Researcher: A lone arginine stands out among the helices and strands of this site on our target, the DUF6854 domain-containing protein from Reyranella. The binder is a nanobody, numbered sequentially rather than by an antibody scheme.

Target: MTVTVVTRWTTPDAAASTAIAKRSKALWMKNGALDVRLNQIFTGPDTGNWLFIVVFADMAAYAKSFSTVSGSPDLQALLAENAKVGAVMHERMLLVGADI

Starting binder: QVQLQESGGGLVQPGGSLRLSCAASGLVSSITSMGWFRQAPGKEREFVAMILWRIGKADYADSVKGRFTISRDNGKNTVYLQMDSLKPEDTAVYYCAAIYDYRTDSGNLSFASSWGQGTQVTVSS

Predicted structure:
């Protein structure tokens, strides 16, 4: 059963934020993610916002990855760069895959 | 911030049982998940079990499935690890961990993890 973390962001500088997201993808992929995606919302109330999506194989992979990464210097540097750009995280969701 | 305090470790014979407890304090309303990791001498810290706080869904490392049970106490911000059928390979320092969300001074959302100081579990014949 996959575990997916979705964060929703706004940014005044899409190019700078996309560059930071590429580096953030590399960090999460190095630390147990199955996949990382960046999507822009094109319809609905949050149109124009961005979703940064990290997929893990299971809860164990999620737990190990987050416990390692959340305190790491690499993550702290990326969060500082996001803040300097003016990017804002508005929402963080943990999704558990349903069996269909 | 979330502070975690473990208890319940000790020495037990193979086949025995122990129950670990971890009490959370501080920003406890922001906890999204809590769980247990362990570290044996000379080995990397490894995942044991985790429970998603609001829905109570749990998962386990393959090495402990069927022997260990993680649970929570509704409203007391405490997670438990019931360890049955203990083996010498379960000998380790057990750490409680919590993942939580918080708001920075600027109002932006962020996330963090907290760790307890660990409790020793020794399984020796």

How does the binder meet it?

Modeller: All structures and binding effects here come from computation, not measurement. The binder's CDR3 loop runs along the target's strand residues Val88 to Arg92 and reaches the helix carrying Tyr62, Phe66 and Ser70. CDR2 covers the target's Met59, while framework aromatics lean on that helix.

Researcher: What is the expected outcome of Ser33Phe, in the binder's CDR1?

Modeller: Probably improved binding. Serine only grazes the target's Tyr62, whereas phenylalanine rests against Tyr62, Ala63 and Phe66. The broad ring likely fills a gap over this largely nonpolar patch. This mutant becomes the running best.

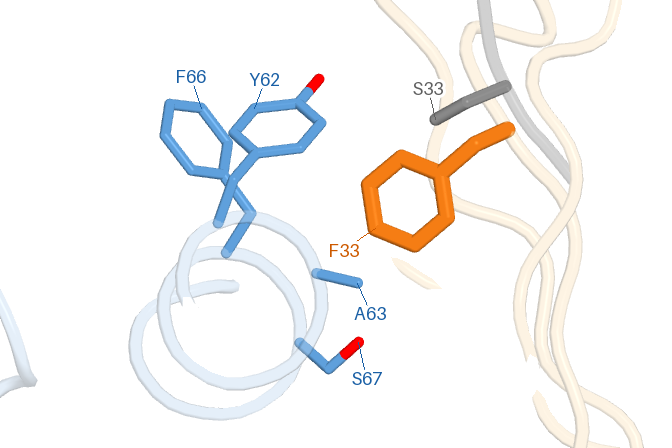
Ser33Phe beside the target's Tyr62, Ala63 and Phe66, with the old side chain gray, the new one orange and target residues blue. Here and below, any dashes link polar atoms that lie close in one sampled model; a bond that most other predictions lack is treated as absent in the text.

Researcher: Would Leu52Phe + Leu109Ile + Phe111Leu hold the target more firmly?

Modeller: No, far less firmly, by prediction. In CDR3, Phe111 nestles among the target's Trp28, Phe66, Ser70, Leu75 and Arg92; leucine keeps only Arg92 of these. Ile109 loses the backbone hydrogen bond to the target's Met89. In CDR2, Phe52 adds contact with the target's Tyr62, apparently too little to compensate.

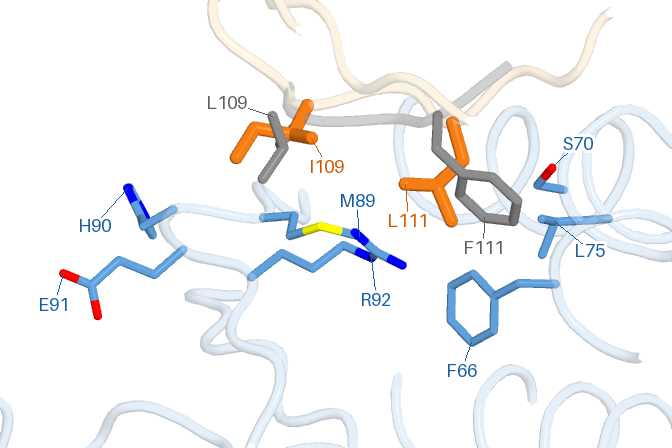
Phe111Leu and Leu109Ile with the target's Phe66, Leu75, Met89 and Arg92.

Researcher: Is it true that Thr32Val + Ile99Phe + Ala112Lys + Ser113Thr leaves binding unaffected?

Modeller: No, predicted binding rises. In CDR3, Phe99 trades the target's Ser67 for Phe66 and Arg92, plausible partners for an aromatic ring, though the binder's Phe33 lets go of Phe66. Thr113 keeps serine's hydrogen bonds to the target's Ser70 and adds contact with Ser67. Val32 and Lys112 remain peripheral. The credit cannot be divided, and all four enter the running best.

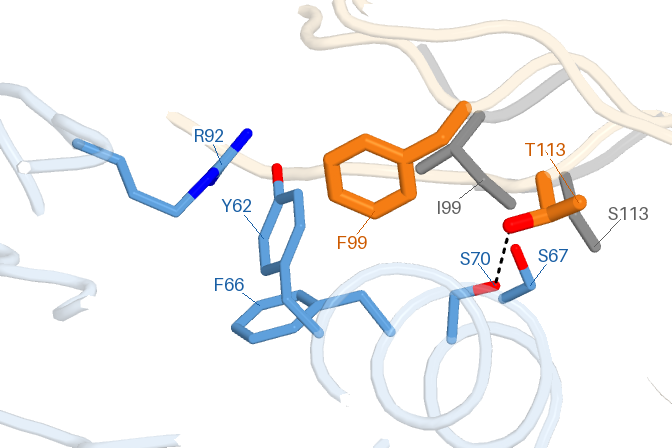
Ser113Thr and Ile99Phe with the target's Phe66, Ser67, Ser70 and Arg92.

Researcher: What should we expect from Phe33Gly + Lys57Leu + Arg103Ile + Leu109Phe?

Modeller: Probably diminished binding. Gly33 gives up the target's Tyr62 and Ala63, and Ile103 cannot make arginine's hydrogen bond to the target's His90 backbone. Phe109 loses the backbone bond to the target's Met89. Leu57 reaches more nonpolar surface, at the target's Met1 and Val96, but the losses seem to outweigh that.

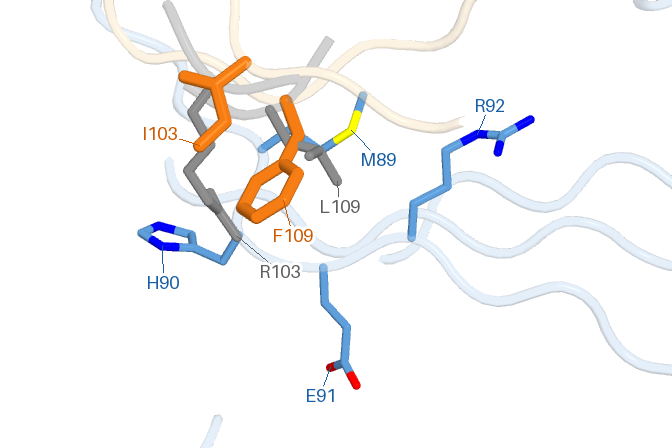
Leu109Phe and Arg103Ile beside the target's Met89, His90 and Glu91.

Researcher: Would Val32Pro + Asp101Pro + Phe111Thr tighten the grip?

Modeller: No, the predicted grip is far weaker. The mutant cannot be placed reliably on the target, so its contacts are unknown. It removes Asp101's salt bridge to the target's Arg92 along with the Phe111 ring, and the prolines may also distort the loops.

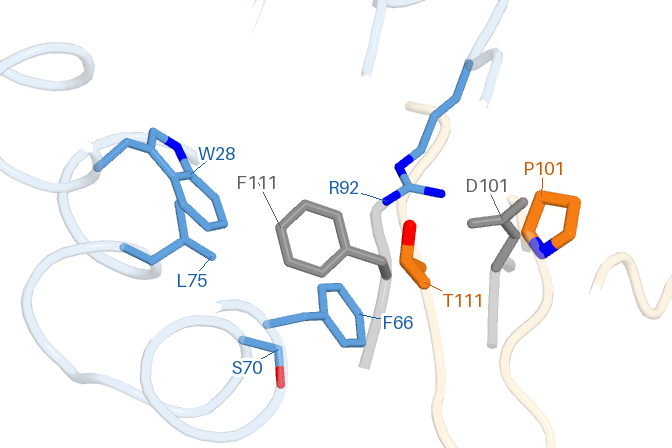
Phe111Thr and Asp101Pro with the target's Trp28, Phe66 and Arg92.

Researcher: Does Phe111Leu alone leave binding as it is?

Modeller: No, computed binding drops. Leucine still touches the target's Phe66 and Arg92 but misses Trp28, Ser70 and Leu75. The binder's Phe99 also slips off Phe66 and Arg92. Being hydrophobic is apparently not enough here: the pocket seems to need the reach and flat shape of phenylalanine.

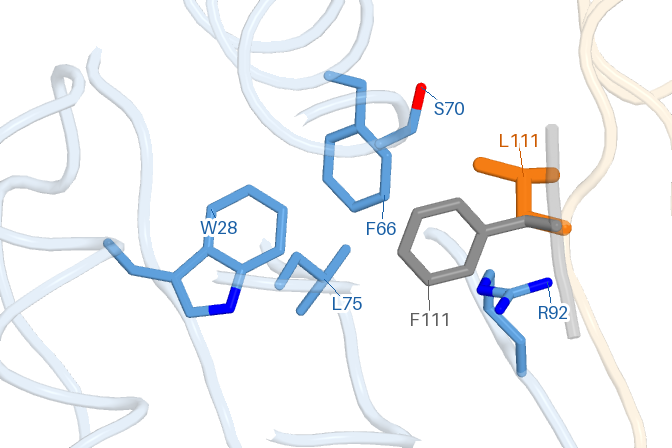
Phe111Leu among the target's Trp28, Phe66, Ser70, Leu75 and Arg92.

Researcher: What is the outlook for Val32Tyr + Phe33Thr + Leu109Trp + Phe111Asp?

Modeller: Probably much diminished binding. Tyr32 gains hydrogen bonds to the target's Tyr62 and Arg92, and Asp111 forms a salt bridge with Arg92. But Asp111 abandons the target's Trp28 and Leu75, Thr33 leaves the helix, and Trp109 swaps the backbone bond with Met89 for a bond to His90. New polar links seem a poor substitute for buried rings.

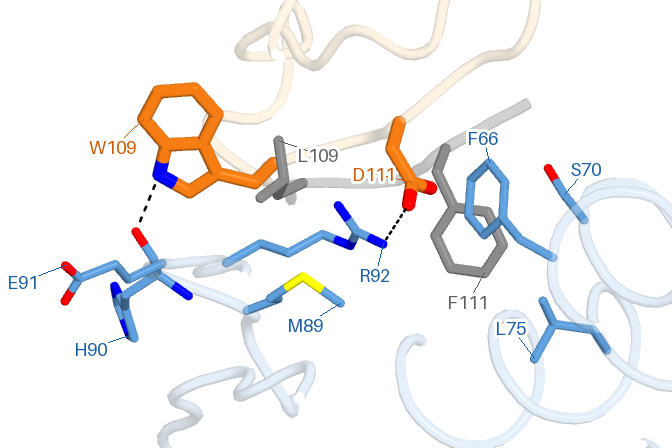
Phe111Asp and Leu109Trp with the target's Phe66, Met89, His90 and Arg92.

Researcher: With Phe33Ala + Lys57Arg + Arg103Pro + Ser110Leu, would the binder hold on more firmly?

Modeller: No, far less firmly in the model. Ala33 loses the target's Tyr62 and Ala63, and Pro103 loses the bond to the target's His90. Arg57 shifts from the target's Met59 to Val96, while Leu110 stays marginal, like the serine before it. The losses at 33 and 103 are the likelier causes.

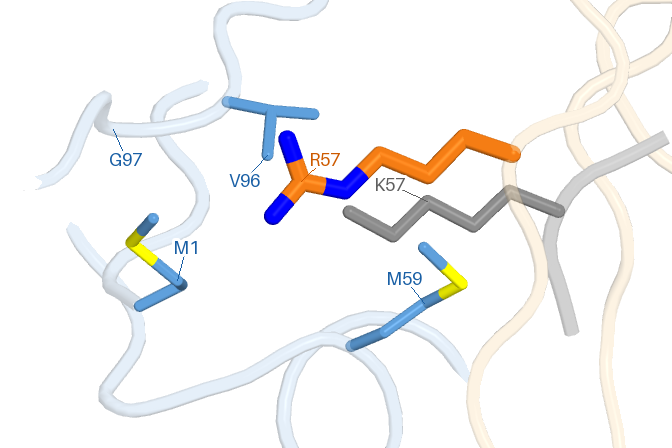
Lys57Arg near the target's Met59 and Val96.

Researcher: Is binding indifferent to Arg103Tyr + Leu109Ile + Thr113Val?

Modeller: No, it is predicted to fall sharply. Tyr103 has no lasting contact where arginine bonds to the target's His90. Val113 resembles threonine in shape but lacks the hydroxyl; it loses the hydrogen bonds to the target's Ser70 and touches Phe66 instead. Ile109 keeps its backbone bond to the target's Met89, so the other lost bonds may matter more.

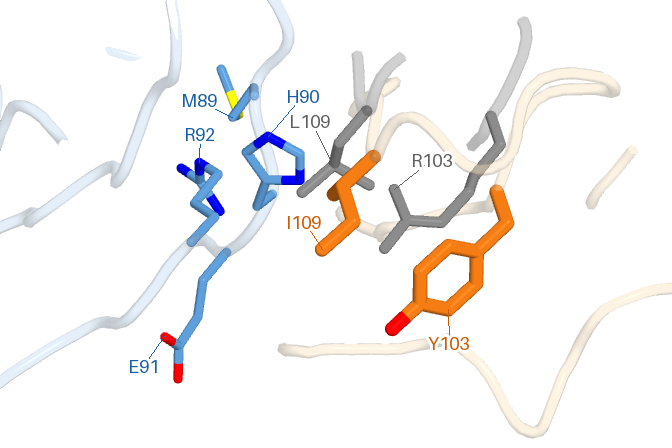
Leu109Ile and Arg103Tyr beside the target's Met89, His90 and Glu91.

Researcher: What is expected of Phe33Ser + Phe99Ile + Lys112Ala + Thr113Ser?

Modeller: Probably much weaker binding. These changes restore starting residues. Ser33 hydrogen-bonds to the target's Tyr62 but no longer covers Ala63. Ile99 touches the target's Tyr62 and Phe66 without reaching Arg92, and Ser113 keeps Ser70 but loses Ser67. Smaller side chains presumably leave the helix less well covered.

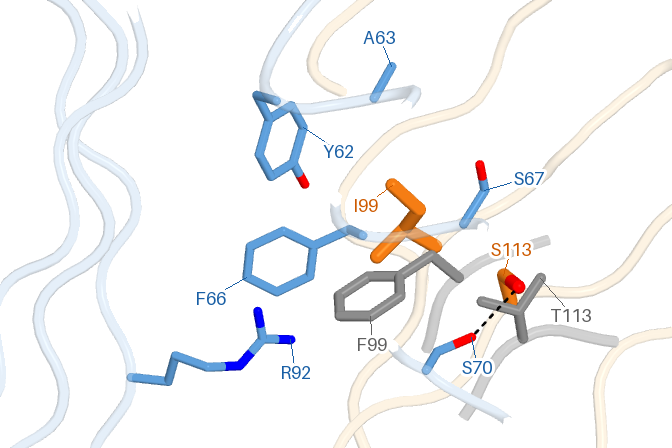
Phe99Ile and Thr113Ser with the target's Tyr62, Phe66, Ser67 and Ser70.

Researcher: Would Lys57Arg by itself give a firmer hold?

Modeller: No, the predicted hold is about as firm as before. Either long, positive side chain lies against the target's Met59, so this CDR2 position seems to accept both. The running best keeps lysine.

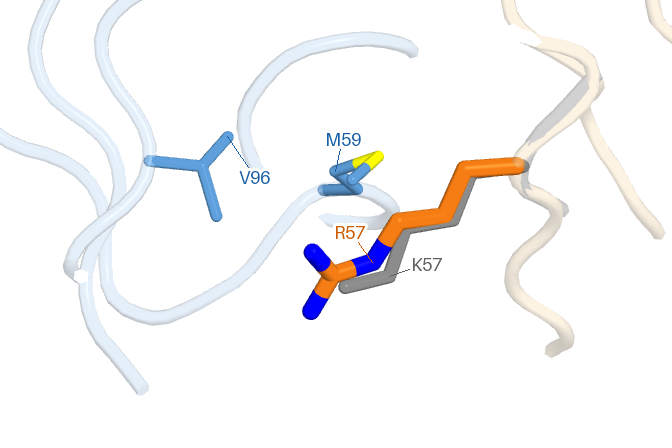
Lys57Arg with the target's Met59 and Val96.

Researcher: Is it true that Ser29Phe leaves binding unaffected?

Modeller: Yes, essentially unaffected in the prediction. Neither side chain at this CDR1 position makes lasting contact with the target, so the ring has nothing to bury itself against. Serine stays.

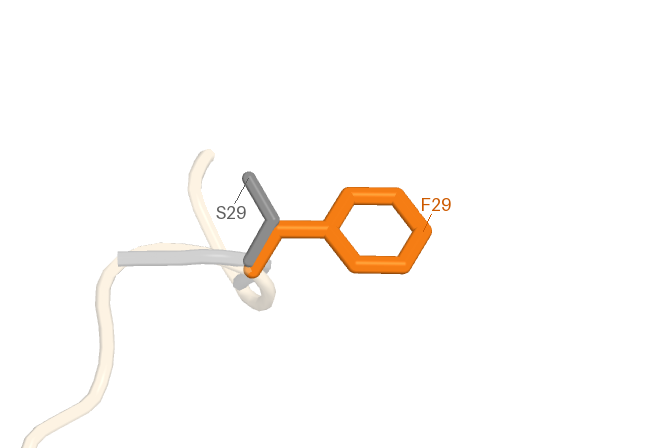
Ser29Phe, with no target residue near enough to draw.

Researcher: What is the likely result of Phe33Ile + Phe111Tyr + Thr113Asp?

Modeller: Probably a large loss of binding. Ile33 keeps the target's Tyr62 but not Ala63. Tyr111 touches the target's Phe66, Met89 and Arg92 but loses Trp28, Ser70 and Leu75, perhaps because its hydroxyl fits the pocket poorly. Asp113 still bonds to the target's Ser70 through its side chain, but loses the backbone bond and the Ser67 contact.

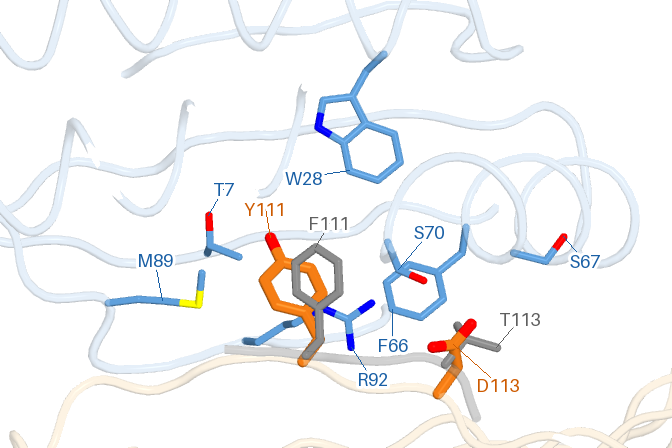
Phe111Tyr and Thr113Asp with the target's Trp28, Phe66, Ser70 and Arg92.

Researcher: Would Ala58Ser + Asp101Glu + Ser110Leu strengthen the hold?

Modeller: Yes, the computed hold is firmer. Glu101 preserves the salt bridge to the target's Arg92, and the binder's Leu109 gains a backbone hydrogen bond to that arginine, while Phe99 loses touch with it. The longer acid may position Arg92 better, though no mutant isolates it. Ser58 and Leu110 only skim the target. All three join the running best.

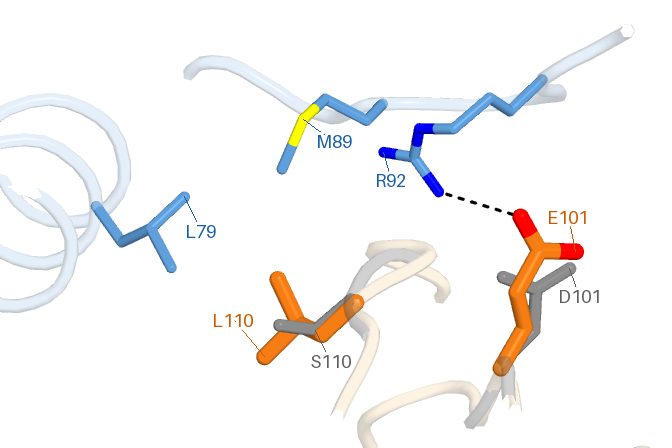
Ser110Leu and Asp101Glu with the target's Leu79, Met89 and Arg92.

Researcher: Does Leu52Ile + Phe99Tyr + Phe111Tyr leave binding unchanged?

Modeller: No, modelled binding drops steeply. Tyr99 hydrogen-bonds to the target's Arg92, but the binder's Glu101 and Leu109 lose their bonds to it. Tyr111 moves from the target's Trp28 and Phe66 toward Leu79 and Met89, and Ile52 loses the target's Leu94. The added hydroxyls may upset the arrangement around the arginine.

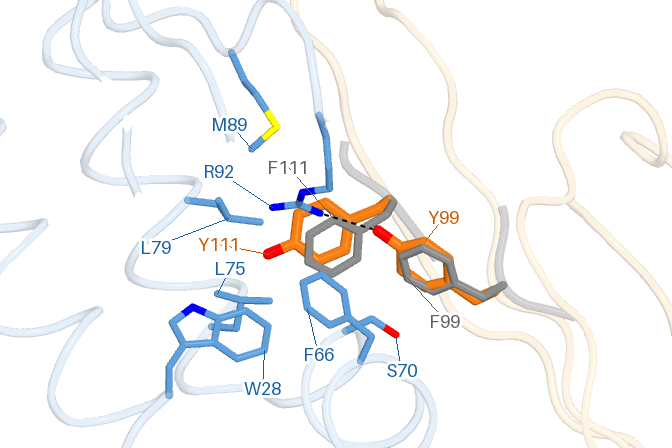
Phe111Tyr and Phe99Tyr with the target's Trp28, Phe66, Leu79 and Arg92.

Researcher: What do you expect from Phe33Leu + Ser58Pro + Glu101Ser + Gly107Asn?

Modeller: Probably far weaker binding. No trustworthy arrangement of the complex emerges, so any explanation is tentative. Ser101 lacks the charge to pair with the target's Arg92, Leu33 lacks the ring that covers the target's Tyr62 and Ala63, and Pro58 and Asn107 could strain the binder's backbone.

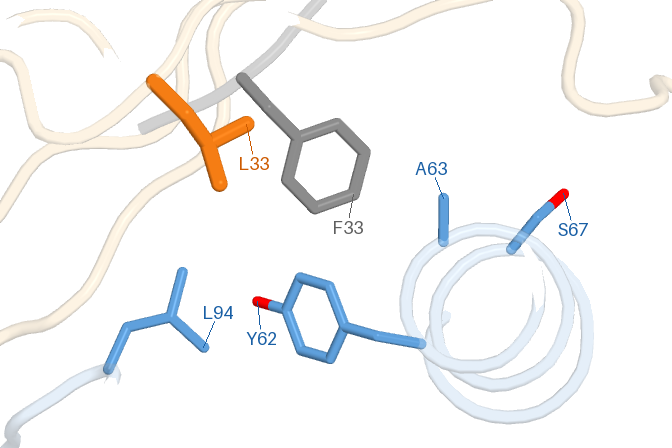
Phe33Leu near the target's Tyr62 and Ala63.

Researcher: Would Phe33Val + Ser58Ile + Phe99Leu make the binder cling more firmly?

Modeller: No, much less firmly, as predicted. Val33 merely brushes the target's Tyr62 and loses Ala63. Leu99 still touches the target's Phe66, and Ile58 makes no stable contact. The binder's Asp59 also loses its hydrogen bond to the target's Ala60 backbone. Removing both rings plausibly loosens the fit along the helix.

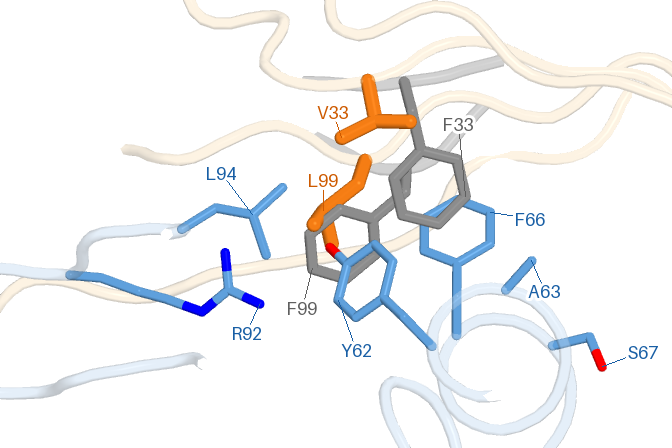
Phe99Leu and Phe33Val with the target's Tyr62, Ala63 and Phe66.

Researcher: Which design is best overall?

Modeller: The one carrying Thr32Val + Ser33Phe + Ala58Ser + Ile99Phe + Asp101Glu + Ser110Leu + Ala112Lys + Ser113Thr. It is predicted to bind far better than the start, with a confidently modelled interface.

Final binder: QVQLQESGGGLVQPGGSLRLSCAASGLVSSIVFMGWFRQAPGKEREFVAMILWRIGKSDYADSVKGRFTISRDNGKNTVYLQMDSLKPEDTAVYYCAAFYEYRTDSGNLLFKTSWGQGTQVTVSS

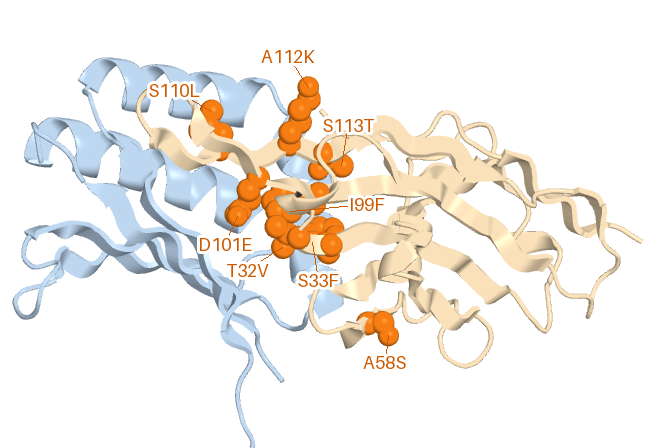
The whole final complex, target pale blue and binder pale orange, with side chains that differ from the start as orange spheres.

Researcher: What does this target want from a binder?

Modeller: The predictions favor phenylalanine at binder position 33, over the target's Tyr62 and Ala63, and at 111, in the pocket lined by Trp28, Phe66 and Leu75. Single changes support both.

The rest comes from combined changes and is less certain. The predictions favor Phe99 against the target's Phe66, an acid at 101 for Arg92, and Thr113 with its hydroxyl on Ser70. Along the target's strand, they favor Arg103 bonding to the His90 backbone and Leu109 pairing with the Met89 backbone.

They discourage shrinking those rings or adding hydroxyls to them, removing the acid, and putting prolines in the binding loops. Bulk that never reaches the target, as at position 29, brings no predicted gain.